# A nanobody against a stage 0 sporulation protein A homolog

The landmark of this site is a phenylalanine near the target's C-terminus, where a loop turns into a helix. The target is a stage 0 sporulation protein A homolog from Eubacteriales, and the binder is a nanobody, numbered sequentially along its chain. The structures and binding effects, however believable, are all computed rather than measured.

Target: MIDAKYILVVEDNDKNLRLLKDFLESQGYTVQAAKSGRECLDLAAACNPGLILMDIQMPDIDGITVTNLLKKEEKTAQIPIVAITAMVMKGDKERILQSGCDGYLEKPVKFDLLLEMVQKWF

Starting nanobody: QVQLQESGGGLVQAGGSLRLSCAASAANFSEYYMGWYRQAPGKERAAAAAADPGGYTFAADSVKGRFTISRDNAKNTVYLQMNSLKPEDTAVYYCAALYWDEYGDEYWGQGTQVTVSS

Co-folded model of the target and the binder:
């Protein structure tokens, strides 16, 4: 059977993180938060989340690098990763997906699209 | 700078209804996530309901089915319709606005008191 699973939300901005957490919890999901790429790596290894929502742009380690690290480790390689990104140029979507991300959401994140993505991968 | 002013609070009997309003002074109001938070005596402030820029909404489990958030972008106003009120809904209700980007600004009103008597 499936263990009780968490959604790991990775976002360095406290206000954006609170917004995502508040929404997902209102929909009945259990959420853990990481405020940095390093914290994401530590929590993913320790807690084995069922889905990672990854803000690609973080000050310590960018989300593409974090994704590569997670996909290289057997322990975390199977965790679905959905990127949250600002789409500013053609080709950004392709680059994110080529990094190993399983999906993406454009900023500013719309609640209905977030819920659809979570339902798809969680 | 965004300023938020709540109104519509007051004393109401259990089972009653109230409608809170929040007037915002923001040039790009339609781009903000808008929310209502509440803080009951001795408790942490918690989300009650929110609306994204596209008008999609949610409500906390404790108020789902009873509270409805809505927004009127033409009037720069967000509302909270509160039905079937219970004494445990007694709290200060705050309007909040968030602009989602890397520099993210978050703004809060001063709050309006809602008191539900049994």
């Amino acid at each position: 059977m499936i263990d009780a699973k968490y959604i790991l939300v990775v976002e360095d901005n406290d206000k954006n993180l609170r917004l995502l957490k508040d929404f997902l919890e209102s929909q009945g999901y259990t959420v853990q938060a990481a405020k940095s790429g390093r914290e994401c790596l530590d929590l993913a290894a320790a807690c084995n989340p069922g889905l990672i929502l990854m803000d690609i742009q973080m000050p310590d380690i960018d989300g593409i690098t974090v994704t590569n690290l997670l996909k290289k480790e057997e322990k975390t390689a199977q965790i679905p990763i959905v990127a949250i990104t600002a789409m500013v140029m053609k080709g950004d979507k392709e680059r994110i997906l080529q990094s190993g991300c399983d999906g993406y959401l454009e900023k500013p994140v719309k609640f209905d699209l977030l819920l659809e993505m979570v339902q798809k991968w969680f | 700078q965004v300023q938020l002013q709540e109104s519509g609070g007051g004393l109401v009997q259990a089972g009653g209804s109230l409608r809170l309003s929040c007037a915002a002074s923001a040039a790009n109001f339609s781009e903000y996530y808008m929310g209502w938070y509440r803080q009951a005596p001795g408790k942490e402030r918690a989300a009650a309901a929110a609306a994204d820029p596209g008008g999609y909404t949610f409500a906390a489990d404790s108020v789902k089915g009873r509270f409805t958030i809505s927004r009127d972008n033409a009037k720069n106003t967000v509302y909270l319709q509160m039905n079937s009120l219970k004494p445990e809904d007694t709290a200060v209700y705050y309007c909040a606005a968030l602009y989602w980007d890397e520099y993210g600004d978050e703004y809060w009103g001063q709050g309006t008191q809602v008191t539900v008597s049994s």

That phenylalanine is F111, preceded by a loop running from K107 to K110. Alongside lies a helix bearing K15, N16, R18, L19, D22, F23 and S26. Each mutant is compared with the template, the best design so far.

## CDR contacts with the target's loop and helices

The first mutant combines Y33F in CDR1 with G104Q in CDR3. Y33 packs against the target's L19, P108 and F111 and hydrogen-bonds to the V109 backbone, while G104 only grazes N13 and K15. After these edits, the binder is predicted to hold on far more loosely than the template. No reliable pose emerges. Losing the hydroxyl or the glycine's flexibility could each be responsible.

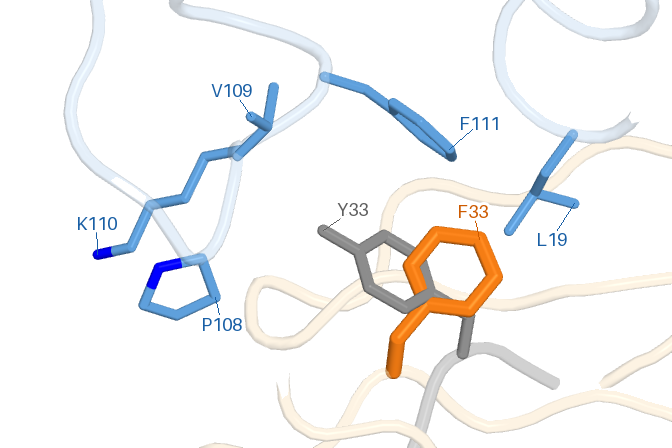
Y33F, with the old side chain gray, the new one orange, and the target's L19, P108, V109 and F111 blue. Here and below, any dashes link polar atoms that lie close in one sampled model; the text goes by what most predictions agree on, which may be fewer bonds.

D101G removes a CDR3 side chain where the backbone hydrogen-bonds to the target's N16. The computed verdict is neutral. Glycine merely brushes N16, and the binder's Y37 loses its bond to R18, but its D61 gains a backbone bond to S26. The aspartate seems dispensable.

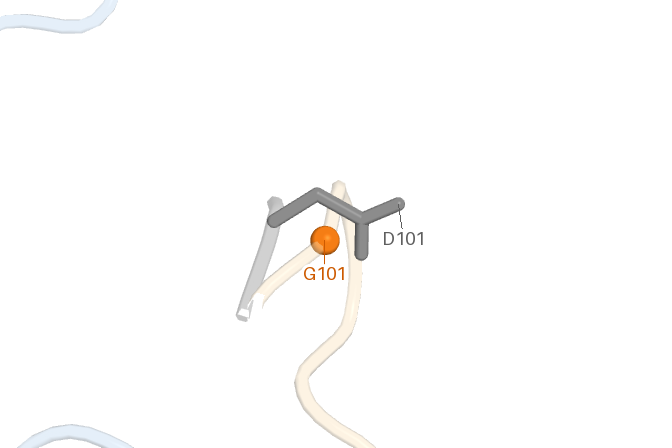
D101G, with no target residue near enough to draw.

L98M and D105F alter CDR3, where L98 rests on the target's K15 and L19 and D105 skims K15. The pair has a neutral influence on predicted binding. Methionine keeps leucine's contacts and adds N16, while F105 finds no lasting partner, so the extra hydrophobic surface probably goes largely unused.

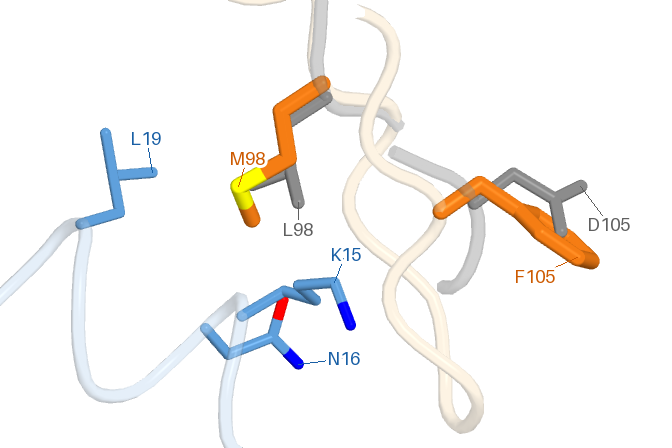
L98M and D105F beside the target's K15, N16 and L19.

D52T replaces a CDR2 aspartate that lies against the target's F111 and hydrogen-bonds to its backbone, close to the like-charged D112. Predicted engagement falls sharply, with no dependable pose. Backbone amides at the start of a helix suit a carboxylate, and that bond likely outweighs any repulsion from D112.

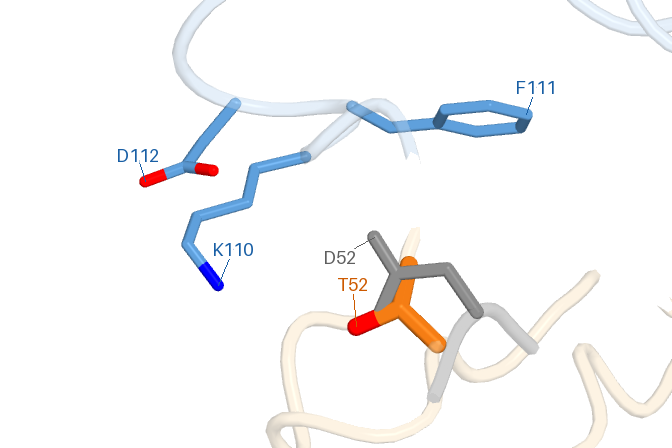
D52T beside the target's K110, F111 and D112.

D101Q revisits the aspartate whose backbone bonds to the target's N16. With glutamine, the modelled grip is about as tight as the template's. The bond survives, as it can when the side chain takes no part in it.

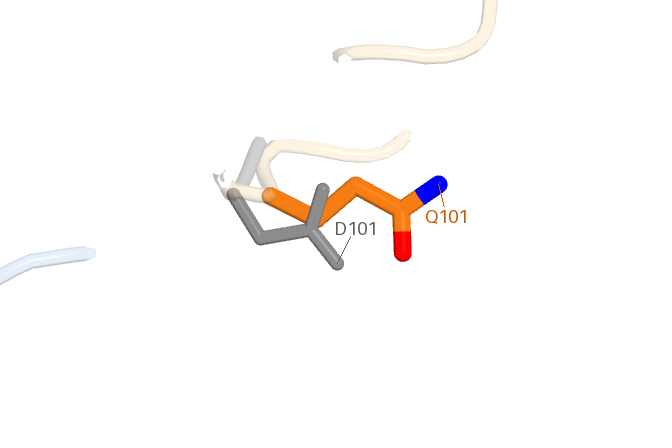
D101Q, with no target residue within drawing range.

L98F, D101G and D105E arrive together, replacing the leucine on the target's K15 and L19, the aspartate bonded to N16 and the aspartate skimming K15. The computed verdict is a gain, and this becomes the template. F98 covers R18 and L19, G101 keeps the backbone bond, and E105 stays peripheral. The binder's E106 now packs against R18 and its D61 bonds to S26, although Y37 loses its R18 bond. A ring suits the leucine and the arginine's aliphatic stem, but no mutant isolates its contribution.

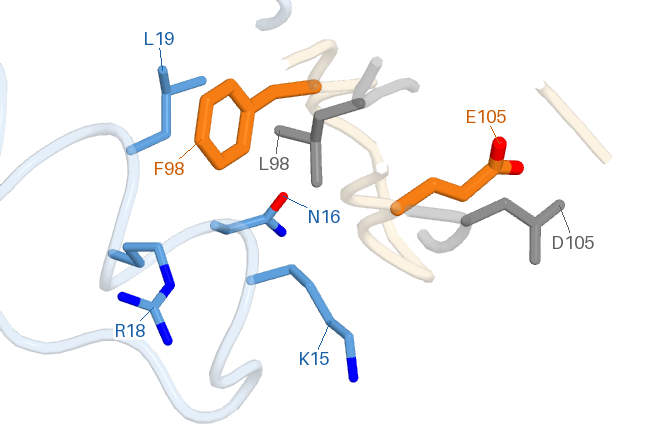
L98F and D105E near the target's K15, N16, R18 and L19.

Y56S trims a CDR2 ring that leans on the target's F111 and D112. The edit neither favors nor disfavors predicted binding. Serine hydrogen-bonds to D112 and the binder's A50 meets F111, perhaps offsetting the lost packing.

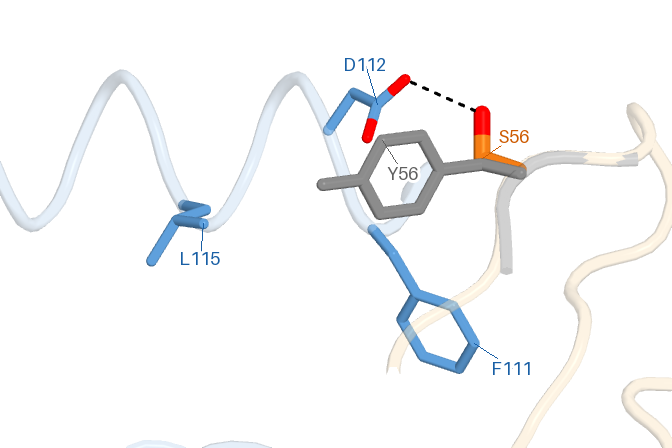
Y56S beside the target's F111, D112 and L115.

G101L replaces the glycine whose backbone bonds to the target's N16. Engagement wanes in the prediction. L101 makes no consistent contact, and the binder's W100 bonds to N16 instead. Since aspartate and glutamine are tolerated, leucine's branched, greasy character is a likelier culprit than size alone.

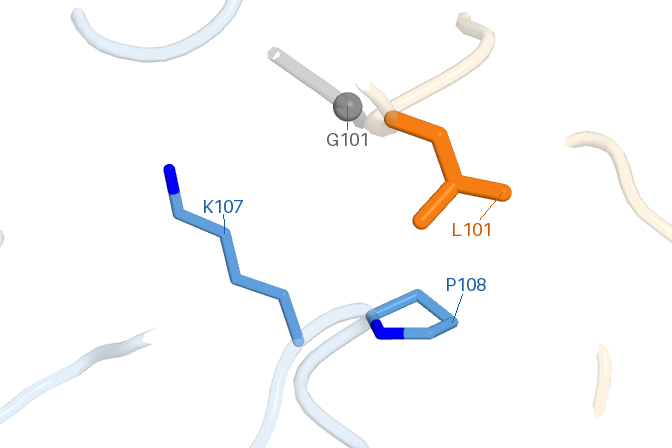
G101L near the target's K107 and P108.

Y33W enlarges the tyrosine that sits on the target's L19 and F111 and bonds to the V109 backbone. The binder is now expected to hold on more loosely. Tryptophan retains the packing but lacks the bond, suggesting that an aromatic ring is not enough.

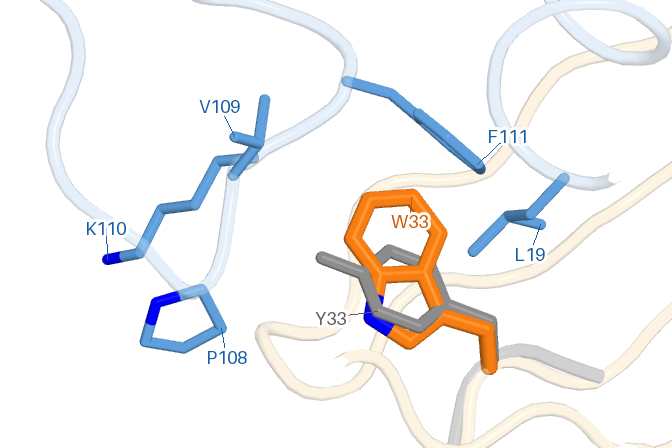
Y33W among the target's L19, P108, V109 and F111.

## CDR3 along the first helix

W100Y, G101S and E106F come as a set. W100 packs against the target's N16, L19, L20 and V109, G101 bonds to N16, and E106 touches K15 and forms a salt bridge with R18. The predicted verdict is neutral. Y100 gives up L20 but reaches K107 and P108, S101 keeps the backbone bond, and F106 spreads over K15, R18 and L19. New packing may compensate for the missing salt bridge.

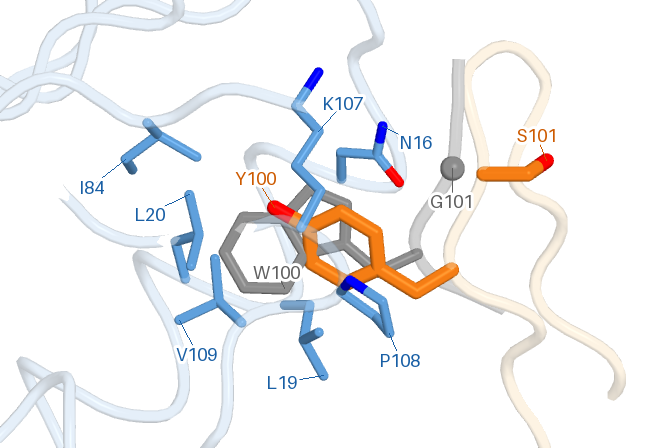
W100Y and G101S near the target's N16, L19, L20 and K107 to V109.

F98V, Y103L and E105D change the ring on the target's R18 and L19, plus two residues that graze N13 and K15, respectively. Together they disfavor predicted binding. V98 reaches only L19, L103 gains a backbone bond to N13, and D105 remains marginal. The binder's D61 also loses its S26 bond. Thinner coverage of R18 is a plausible cause, though the edits cannot be separated.

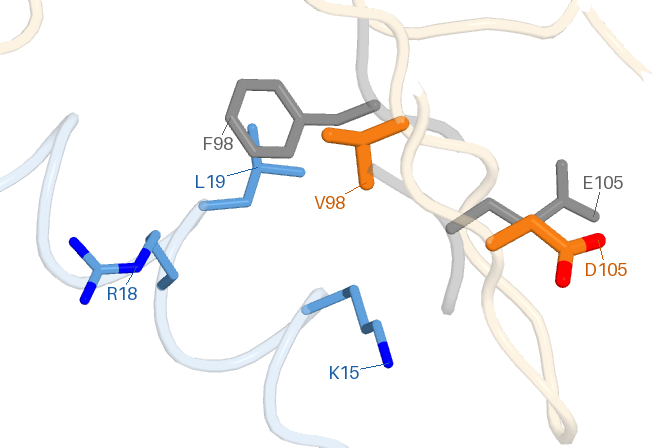
F98V and E105D near the target's K15, R18 and L19.

E102P and Y103D replace two CDR3 residues that scarcely reach the target's N13. Predicted engagement strengthens, and this mutant becomes the template. Both new residues make backbone hydrogen bonds to N13, and the binder's W100 adds K107, although F98 and E106 lose packing on R18. Proline and aspartate both suit turns, so the pair may set the loop in a shape that presents its backbone.

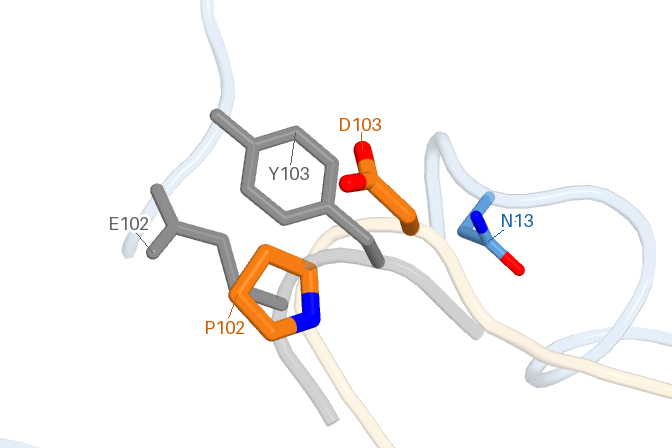
E102P and Y103D beside the target's N13.

## CDR2 against F23 and F111

F58A removes a CDR2 ring that packs against the target's F23 and F111. After this edit, the binder is predicted to hold on far more tightly, making it the new template. A58 touches only F23, but the binder's A50 now reaches F23, Y56 reaches L115 and F98 regains R18. The bulky ring may have been propping the surfaces apart.

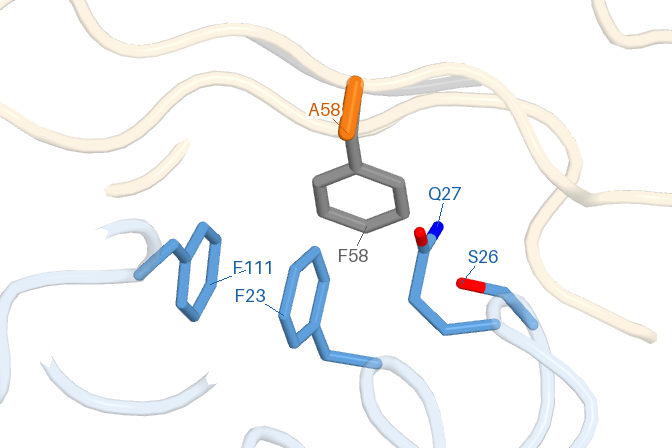
F58A near the target's F23, S26, Q27 and F111.

## Around L19

W100F shrinks the CDR3 tryptophan that contacts the target's N16, L19, L20 and K107 to V109. The computed verdict is neutral. Phenylalanine keeps all of these but P108, while the binder's D103 loses its N13 bond. A single ring apparently covers the patch adequately.

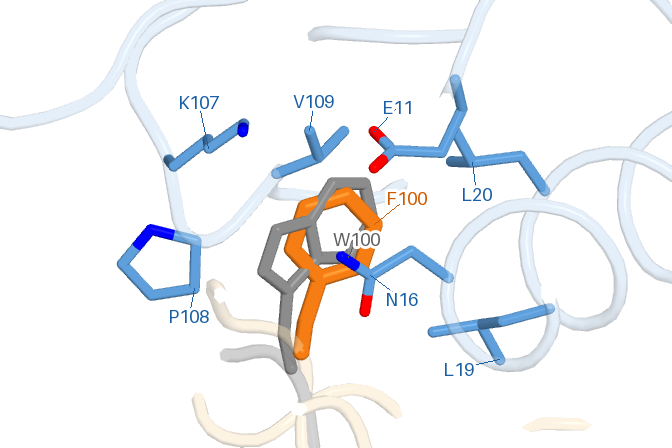
W100F among the target's N16, L19, L20, K107 and V109.

Y33L and W100D replace both aromatics spanning the target's L19 and P108, including the tyrosine bonded to V109. The combination strongly disfavors predicted binding. L33 keeps L19 and F111 without the bond. D100 bonds to the V109 backbone itself but abandons N16, L20 and K107, and the binder's P102 loses its N13 bond. A carboxylate probably suits this largely hydrophobic patch poorly, though either edit may contribute.

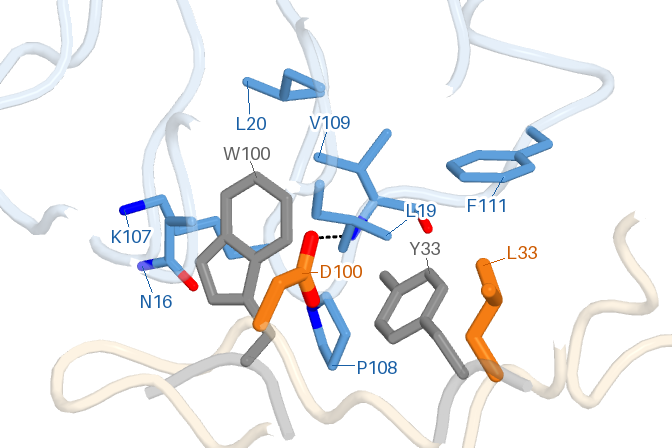
Y33L and W100D near the target's L19, L20, P108, V109 and F111.

Y33I changes only the tyrosine, with its packing on the target's L19, P108 and F111 and its V109 bond. Modelled engagement weakens. Isoleucine keeps L19 and F111 but loses P108 and the bond. Every replacement tried here lacks the hydroxyl, the likeliest common thread.

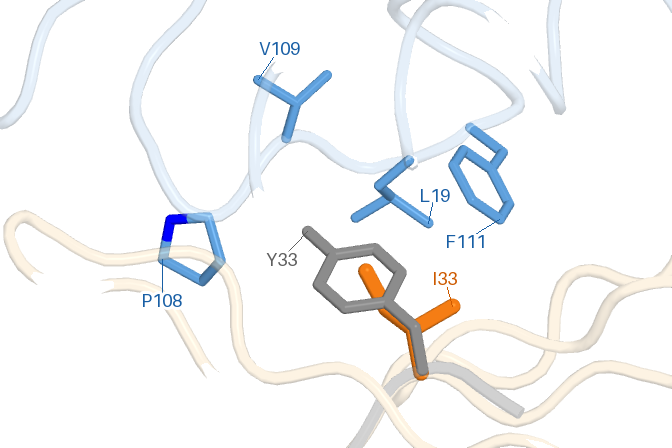
Y33I among the target's L19, P108, V109 and F111.

F98R puts a positive charge in place of the ring on the target's R18 and L19. The predicted hold is about as tight as the template's. Arginine still packs against L19 and forms a salt bridge with D22, but it sits near the like-charged R18, and the binder's Y37 loses its D22 bond. These effects plausibly cancel.

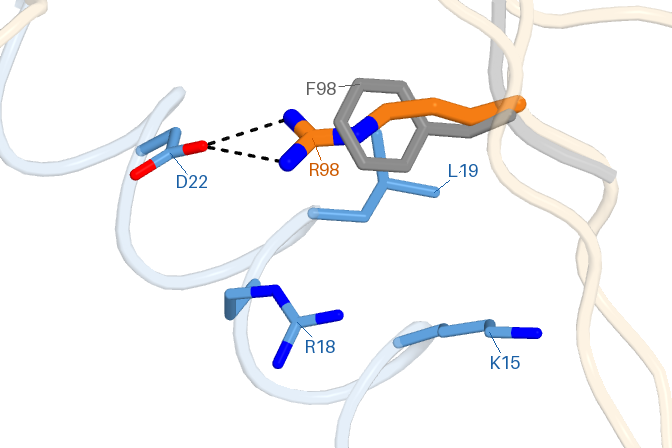
F98R beside the target's K15, R18, L19 and D22.

## The whole interface

The best design is the F58A mutant, which also carries L98F, D101G, E102P, Y103D and D105E. Its modelled interface is confident, and it is predicted to bind far better than the starting nanobody.

Final nanobody: QVQLQESGGGLVQAGGSLRLSCAASAANFSEYYMGWYRQAPGKERAAAAAADPGGYTAAADSVKGRFTISRDNAKNTVYLQMNSLKPEDTAVYYCAAFYWGPDGEEYWGQGTQVTVSS

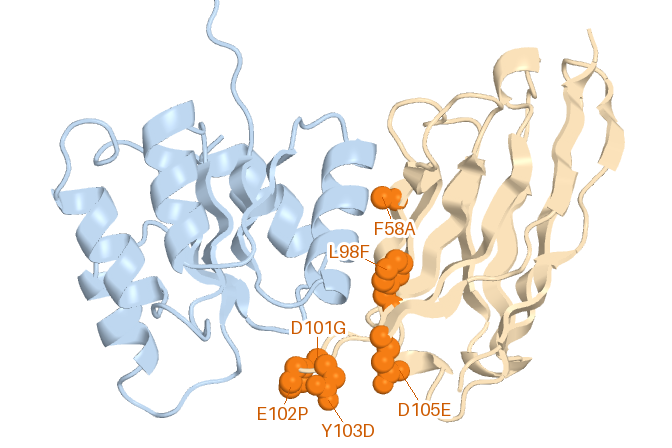
The final complex, with the target pale blue, the binder pale orange and the side chains that differ from the start as orange spheres.

The predictions favor a binder that covers the target's L19 and F111 while hydrogen-bonding to the backbone of V109 and F111. That means keeping tyrosine at binder position 33 and aspartate at 52. Position 100 suits an aromatic ring, and 98 a side chain long enough to reach beyond L19, such as phenylalanine or arginine. Facing the target's F23, position 58 does much better with alanine than with phenylalanine, while 56 accepts tyrosine or serine.

Toward the target's N16 and N13, the models favor backbone bonds from CDR3, with glycine or a polar residue at 101 and the proline–aspartate pair at 102 and 103. They argue against leucine at 101, threonine at 52 and any tested replacement of Y33, and they caution against valine at 98 and aspartate at 100, each tried only alongside other edits.